# Substitutions in a minibinder against a GNAT acetyltransferase

The target, a GNAT family N-acetyltransferase from Actinomycetes: MRELRPQLASEQEFVQQVDRRQRPAGYRLIASMGEESAPALAVAGFRVGENLAWGHHLYIDDLSTVASARQQGHARALLNWLHDEADRLGCRQVHLDSGVGTNRTSAHRLYLNSGYHISSHHFSRGL

The starting binder, 81 residues long: MLEYTLEFYEDDGEKSLFVSFRDKDGNPMTIFIFLEDGVAYAALPGPDRRLEDFENADDEDDELSRYLKEMYKLGKKYVLQ

Modelled complex:
Amino acid sequence: MRELRPQLASEQEFVQQVDRRQRPAGYRLIASMGEESAPALAVAGFRVGENLAWGHHLYIDDLSTVASARQQGHARALLNWLHDEADRLGCRQVHLDSGVGTNRTSAHRLYLNSGYHISSHHFSRGL
Amino acid sequence: MLEYTLEFYEDDGEKSLFVSFRDKDGNPMTIFIFLEDGVAYAALPGPDRRLEDFENADDEDDELSRYLKEMYKLGKKYVLQ
């Protein structure tokens, strides 16, 4: 596995994004860093896609923050970046799925605070 | 009449709910009601709001405002059980 070294801001805590194309051309990854050379404090993975239901859209596959850095605005900063990127790419909508249950309250607050709504239920089946 | 969906959750005694509806212009909306440190909140666009702040707000004379006030009372009751 290749080590990812995100570009870092100054000693002030800034959101730093690293757009790496190490996966199939559709999946992109960004990260928020606390300090130069430190591991990422939060990461987001996403794809830009097209389908009949959503048109041209950005889908957030992953959004996570390390436990010690939660509730410090990292996830919100990544989300704001993703919304700006979606606008830049001409996306009409941004979509994601979040797990159910009260252990996801912080994530649910973030999405509702950011203007998301529940548009559908996610159904899955094992094989 | 406003149509809505309520989704209730409970895990380890902690309760929350989502209220999903459409405003008068047909725009979809979802409000997340939860408990933090004994205080009931609603997550909506912008910062979280304490539900008690809505209980004493002056009603605007429209159906949506009255509906939201009733849903906040219901949500507060549920999460504080």
């Amino acid at each position: 596995m290749r080590e990812l070294r995100p570009q870092l801001a100054s000693e002030q805590e800034f959101v730093q994004q690293v757009d790496r194309r190490q996966r199939p051309a559709g999946y992109r990854l960004i990260a928020s860093m606390g300090e130069e050379s430190a591991p990422a404090l939060a990461v987001a993975g996403f794809r830009v896609g097209e389908n009949l239901a959503w048109g041209h859209h950005l889908y957030i596959d992953d959004l996570s923050t390390v436990a010690s850095a939660r509730q410090q605005g990292h996830a919100r900063a990544l989300l704001n970046w993703l919304h700006d990127e979606a606008d830049r790419l001409g996306c009409r909508q941004v979509h994601l799925d979040s797990g159910v249950g009260t252990n996801r309250t912080s994530a649910h607050r973030l999405y509702l605070n950011s203007g998301y709504h529940i548009s559908s239920h996610h159904f899955s089946r094992g094989l | 009449m406003l149509e809505y969906t309520l989704e209730f959750y409970e895990d380890d005694g902690e309760k929350s709910l989502f209220v999903s509806f459409r405003d008068k212009d047909g725009n979809p909306m979802t409000i997340f009601i939860f408990l933090e440190d004994g205080v009931a909140y609603a997550a909506l666009p912008g910062p979280d709001r304490r539900l008690e702040d809505f209980e004493n707000a002056d009603d605007e004379d429209d159906e949506l405002s009255r509906y939201l006030k009733e849903m906040y009372k219901l949500g507060k009751k549920y999460v504080l059980q």

The target site comprised a helical stretch bearing Thr102, Thr105, His108, Arg109, Leu112 and Asn113, flanked by loop residues including Val100, His117, Ile118 and His121. The starting binder met it mainly with strands. Binder Phe18, Thr30, Phe32 and Phe34 covered the middle, Glu36 and Asp48 formed salt bridges to target Arg109, and backbone hydrogen bonds reached target Thr102 and Asn113.

Every structure and outcome here was computed, with no experimental measurement behind it. Each variant was made from and compared with the baseline, the best design up to that point.

## 1. L44E

Variant L44E gave about the same predicted affinity and was not kept. Binder Leu44, in strand 4, hydrogen-bonded to target Asn113 through its backbone, and glutamate did likewise. A backbone bond need not depend on the side chain, which may explain the tolerance.

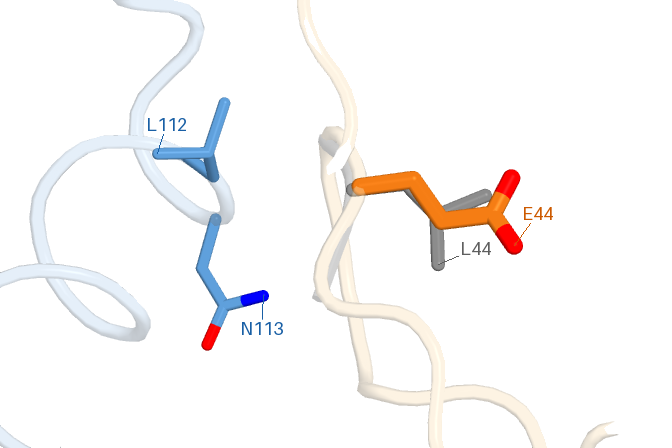
L44E beside target Leu112 and Asn113, with the old side chain gray, the new one orange and target residues blue. In every panel, a dashed line is a polar contact in that particular model; the text follows the consensus of the predictions, so the two can differ.

## 2. E14M

The predicted effect of E14M was an improvement, and it entered the baseline. In binder strand 2, Glu14 had rested against target Thr102, whereas methionine only grazed it. The contacts did not explain the gain, although shedding a charge at the interface may have helped.

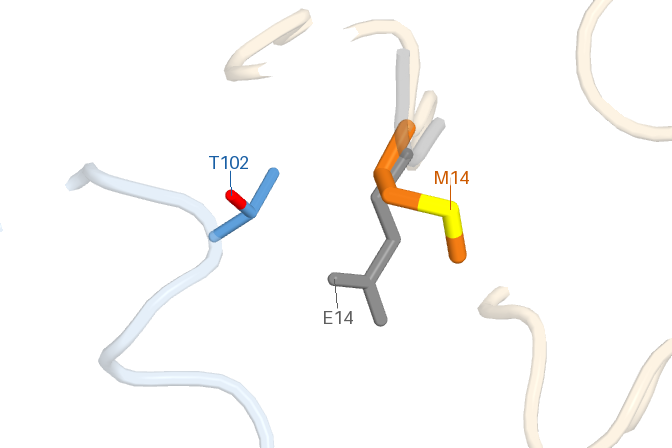
E14M beside target Thr102.

## 3. P47K

With P47K, the modelled interface was better, so this substitution was also kept. Binder Pro47, in strand 5, had only brushed target Asn113; Lys47 made a backbone hydrogen bond to it. Replacing proline frees the backbone and restores its amide hydrogen, which perhaps outweighed the packing lost at binder Asp11, Ala43 and Pro45.

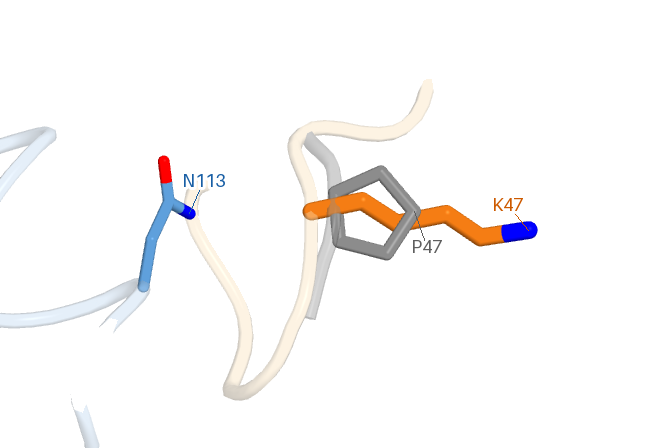
P47K beside target Asn113.

## 4. E7R

Swapping in E7R left predicted binding about equal, and the baseline stood. In binder strand 1, Glu7 had hydrogen-bonded to target His121, while arginine lay against target Ile118 instead. The trade appeared roughly even.

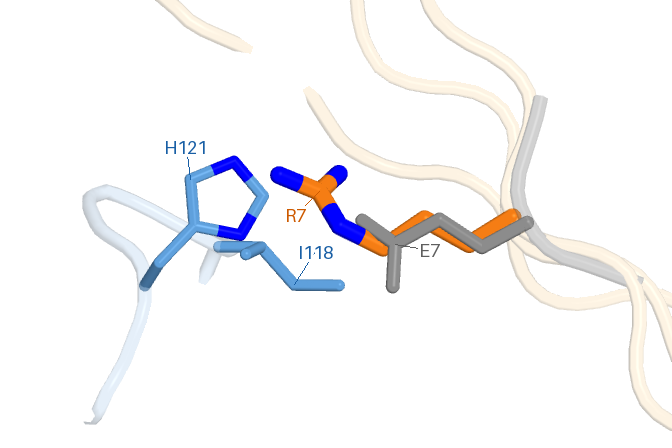
E7R with target Ile118 and His121.

## 5. F34L

Under F34L, predicted affinity fell sharply. Binder Phe34, in strand 3, had packed against target Thr105 and Arg109, but the variant could not be placed reliably on the target. A broad aromatic face can lie along an arginine side chain, and leucine was probably a poor replacement for it.

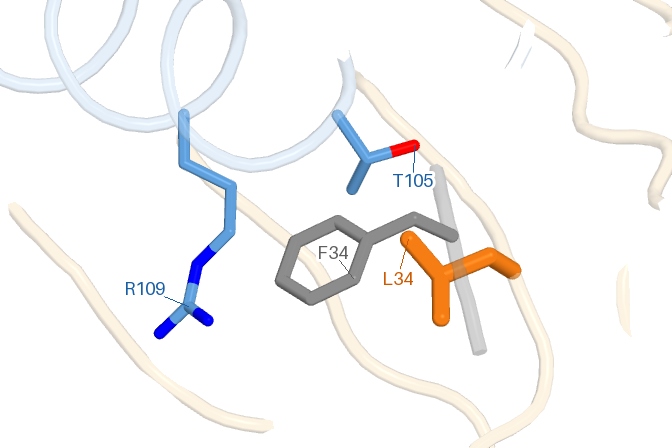
F34L laid onto the earlier design's pose, with target Thr105 and Arg109.

## 6. E7R, S16R and F34L

Versus the baseline, the variant combining E7R, S16R and F34L was predicted to be a far weaker binder. Binder Ser16, in strand 2, had made only glancing contact with target Thr102. No dependable arrangement emerged from which to read new contacts. F34L had been damaging alone and was the likeliest cause, so the result said little about either arginine.

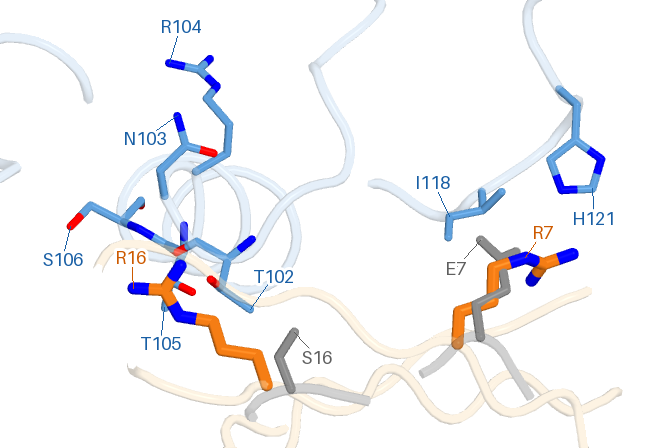
E7R and S16R laid onto the earlier design's pose, with target Thr102 through Ser106, Ile118 and His121.

## 7. S16R, F32L and A57L

Together, S16R, F32L and A57L gave a gain in predicted affinity, and all three were carried forward. Binder Arg16 reached farther than serine, hydrogen-bonding to the backbone of target Val100 and lying against target Thr102 and Thr105. In binder strand 3, Leu32 only skimmed target Thr105, His108, Arg109 and Leu112, where Phe32 had packed. Binder loop position 57 made no lasting target contact before or after.

Elsewhere, binder Phe18 and Ala43 gained packing against target Leu112, and Ala43 also met target Arg109. Binder Phe34 lost target Thr105, and binder Lys47 lost its bond to target Asn113. This variant alone could not apportion the credit.

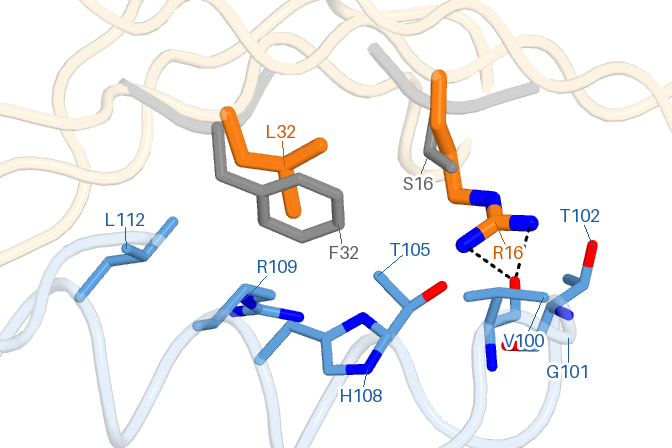
F32L and S16R with target Val100, Thr102, Thr105, His108, Arg109 and Leu112.

## 8. E7R

Judged against the new baseline, E7R improved predicted binding and was kept. Binder Glu7 had both hydrogen-bonded to and packed against target His121; Arg7 again settled on target Ile118. Much the same exchange had been neutral in variant 4, so its value apparently depended on the intervening substitutions, though the contacts did not show how.

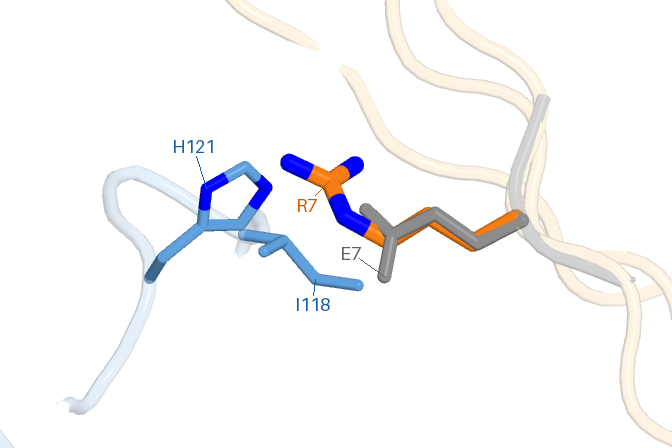
E7R beside target Ile118 and His121.

## 9. P45E

The modelled interface for P45E was far worse than the baseline's. Binder Pro45, in a loop, had lightly touched target Leu112 and Asn113, while glutamate grazed only Asn113. Binder Ala43 lost its packing against target Leu112, although binder Phe34 and Lys47 recovered their earlier contacts. Proline's rigidity may have held this loop in a useful shape.

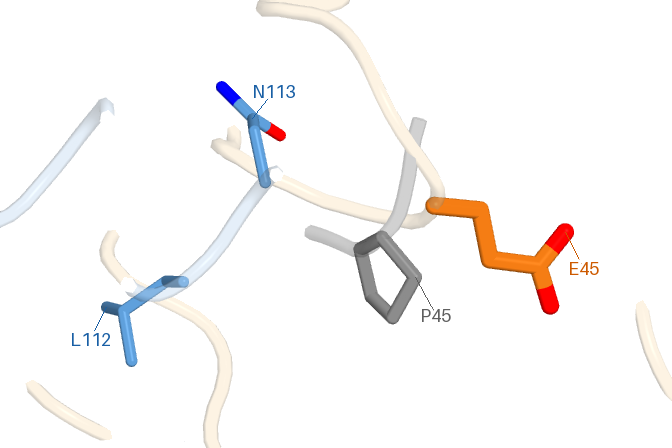
P45E beside target Leu112 and Asn113.

## 10. F18L

Swapping in F18L left a much weaker binder by prediction. In binder strand 2, Phe18 had spanned target His108, Leu112 and Ile118; with leucine, the binder's placement became uncertain. The smaller side chain probably could not bridge this largely nonpolar patch between helix and loop.

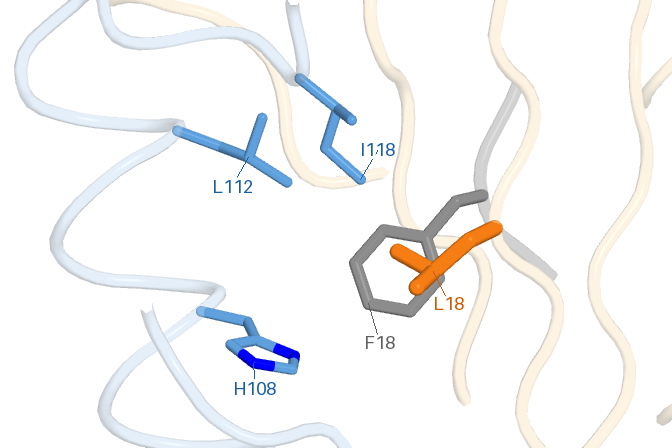
F18L with target His108, Leu112 and Ile118.

## 11. A43I

Under A43I, computed affinity dropped steeply. Binder Ala43, in strand 4, had fitted against target Arg109 and Leu112, but isoleucine retained only Arg109. Its branched bulk probably prevented a close approach, so a more hydrophobic residue ended up packing less well.

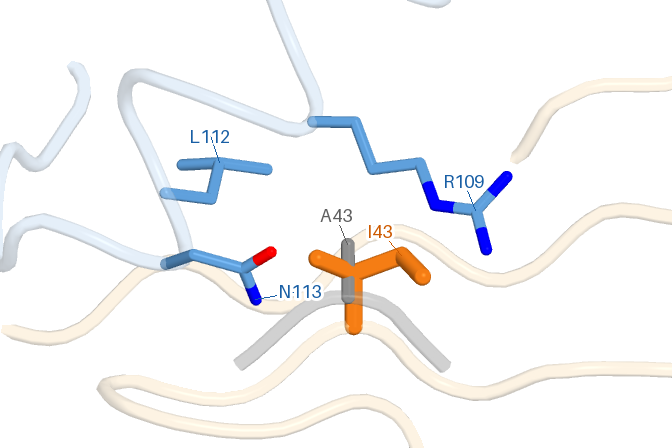
A43I with target Arg109, Leu112 and Asn113.

## 12. G46H

The G46H variant was predicted to bind about as well as the baseline and was not adopted. Glycine and histidine at this binder loop position both made a backbone-to-backbone hydrogen bond with target Asn113. As at binder position 44, the main chain seemed to do the work.

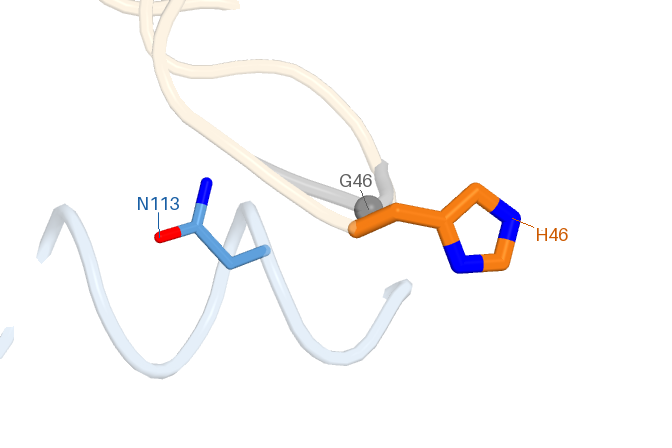
G46H beside target Asn113.

## 13. E36R

Variant E36R gave a large loss of predicted affinity. Binder Glu36, in strand 3, had formed a salt bridge with target Arg109, and the variant had no trustworthy bound structure. Reversing the charge presumably replaced attraction with repulsion.

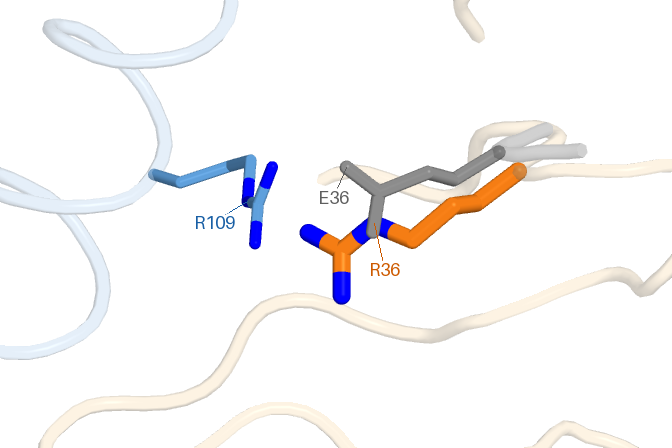
E36R laid onto the earlier design's pose, with target Arg109.

## 14. K47L

The effect of K47L on predicted binding was a severe reduction. Binder Lys47 by then only brushed target Asn113, yet with leucine the complex could not be modelled with confidence. So slight a contact did not explain the loss; charge or local backbone preference may have mattered.

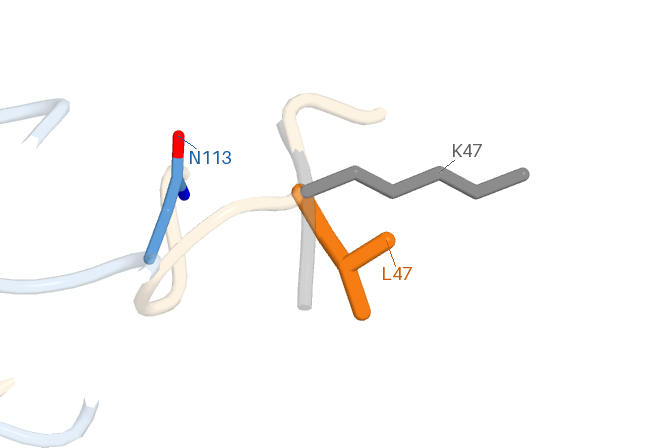
K47L laid onto the earlier design's pose, with target Asn113.

## 15. D48E

With D48E, the computed interface was much poorer. Binder Asp48, in strand 5, had combined a salt bridge to target Arg109 with a hydrogen bond to target Asn113. Glutamate kept only the salt bridge, and binder Ala43 lost its packing against target Leu112. The charge was unchanged, so the extra methylene probably upset the geometry.

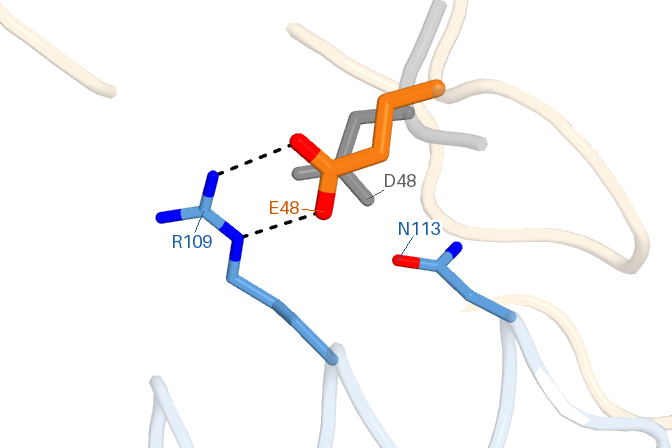
D48E with target Arg109 and Asn113.

## 16. L32F

Swapping in L32F, a return to the starting residue, weakened predicted binding, so leucine stayed. Binder Phe32 again packed against target Thr105, His108, Arg109 and Leu112, which leucine had only skimmed. However, binder Asp11 lost its backbone hydrogen bond to target Thr102, and binder Phe18 lost target Leu112. The ring seemed to gain contacts at the expense of other positions, suggesting that F32L had contributed in variant 7.

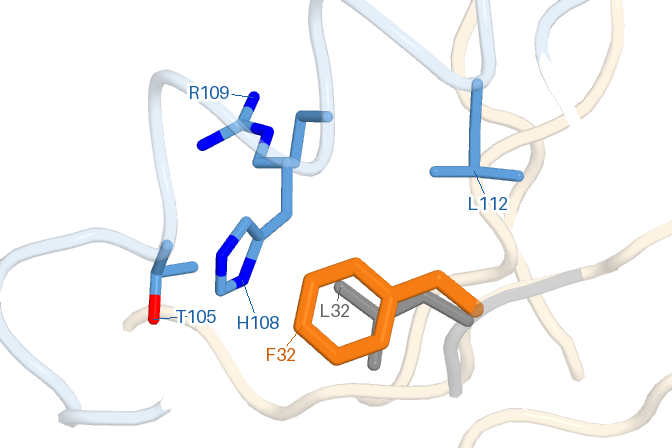
L32F with target Thr105, His108, Arg109 and Leu112.

## The final design and the target's preferences

The best design was variant 8, carrying E7R, E14M, S16R, F32L, P47K and A57L. It was predicted to bind far better than the start, with a confidently modelled interface.

Its sequence: MLEYTLRFYEDDGMKRLFVSFRDKDGNPMTILIFLEDGVAYAALPGKDRRLEDFENLDDEDDELSRYLKEMYKLGKKYVLQ

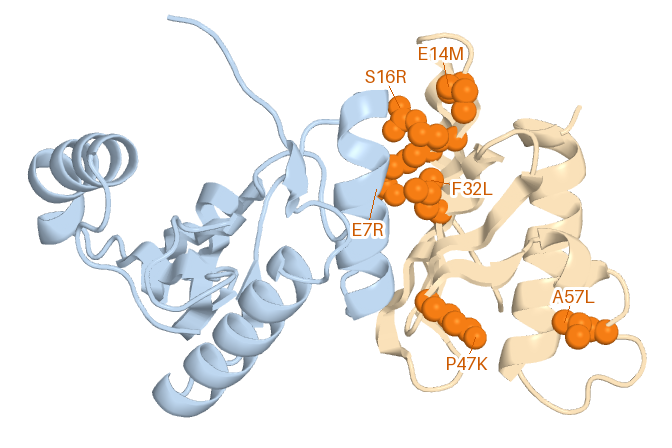
The final complex, with the target pale blue, the binder pale orange and side chains that differ from the start as orange spheres.

At the centre, the predictions favored aromatic rings at binder position 18, against target His108, Leu112 and Ile118, and at position 34, against target Arg109. Beside these they preferred smaller residues: alanine over isoleucine at binder 43, and leucine over phenylalanine at 32. Target Arg109 was best served by binder Glu36 and Asp48, the shorter acid also reaching target Asn113.

Around the edges, they favored binder Arg7 against target Ile118, though only in the later background, along with Met14, Pro45 and Lys47. Binder Arg16 bonded to the backbone of target Val100, but its benefit was never isolated. Binder Tyr9, Asp11, Pro28 and Thr30 also made contacts but were never varied. Binder positions 44 and 46 held target Asn113 through their backbones and tolerated the replacements tried.

The predictions argued against shrinking either central ring, enlarging binder Ala43, reversing the charge of Glu36, lengthening Asp48, or placing glutamate at 45 or leucine at 47.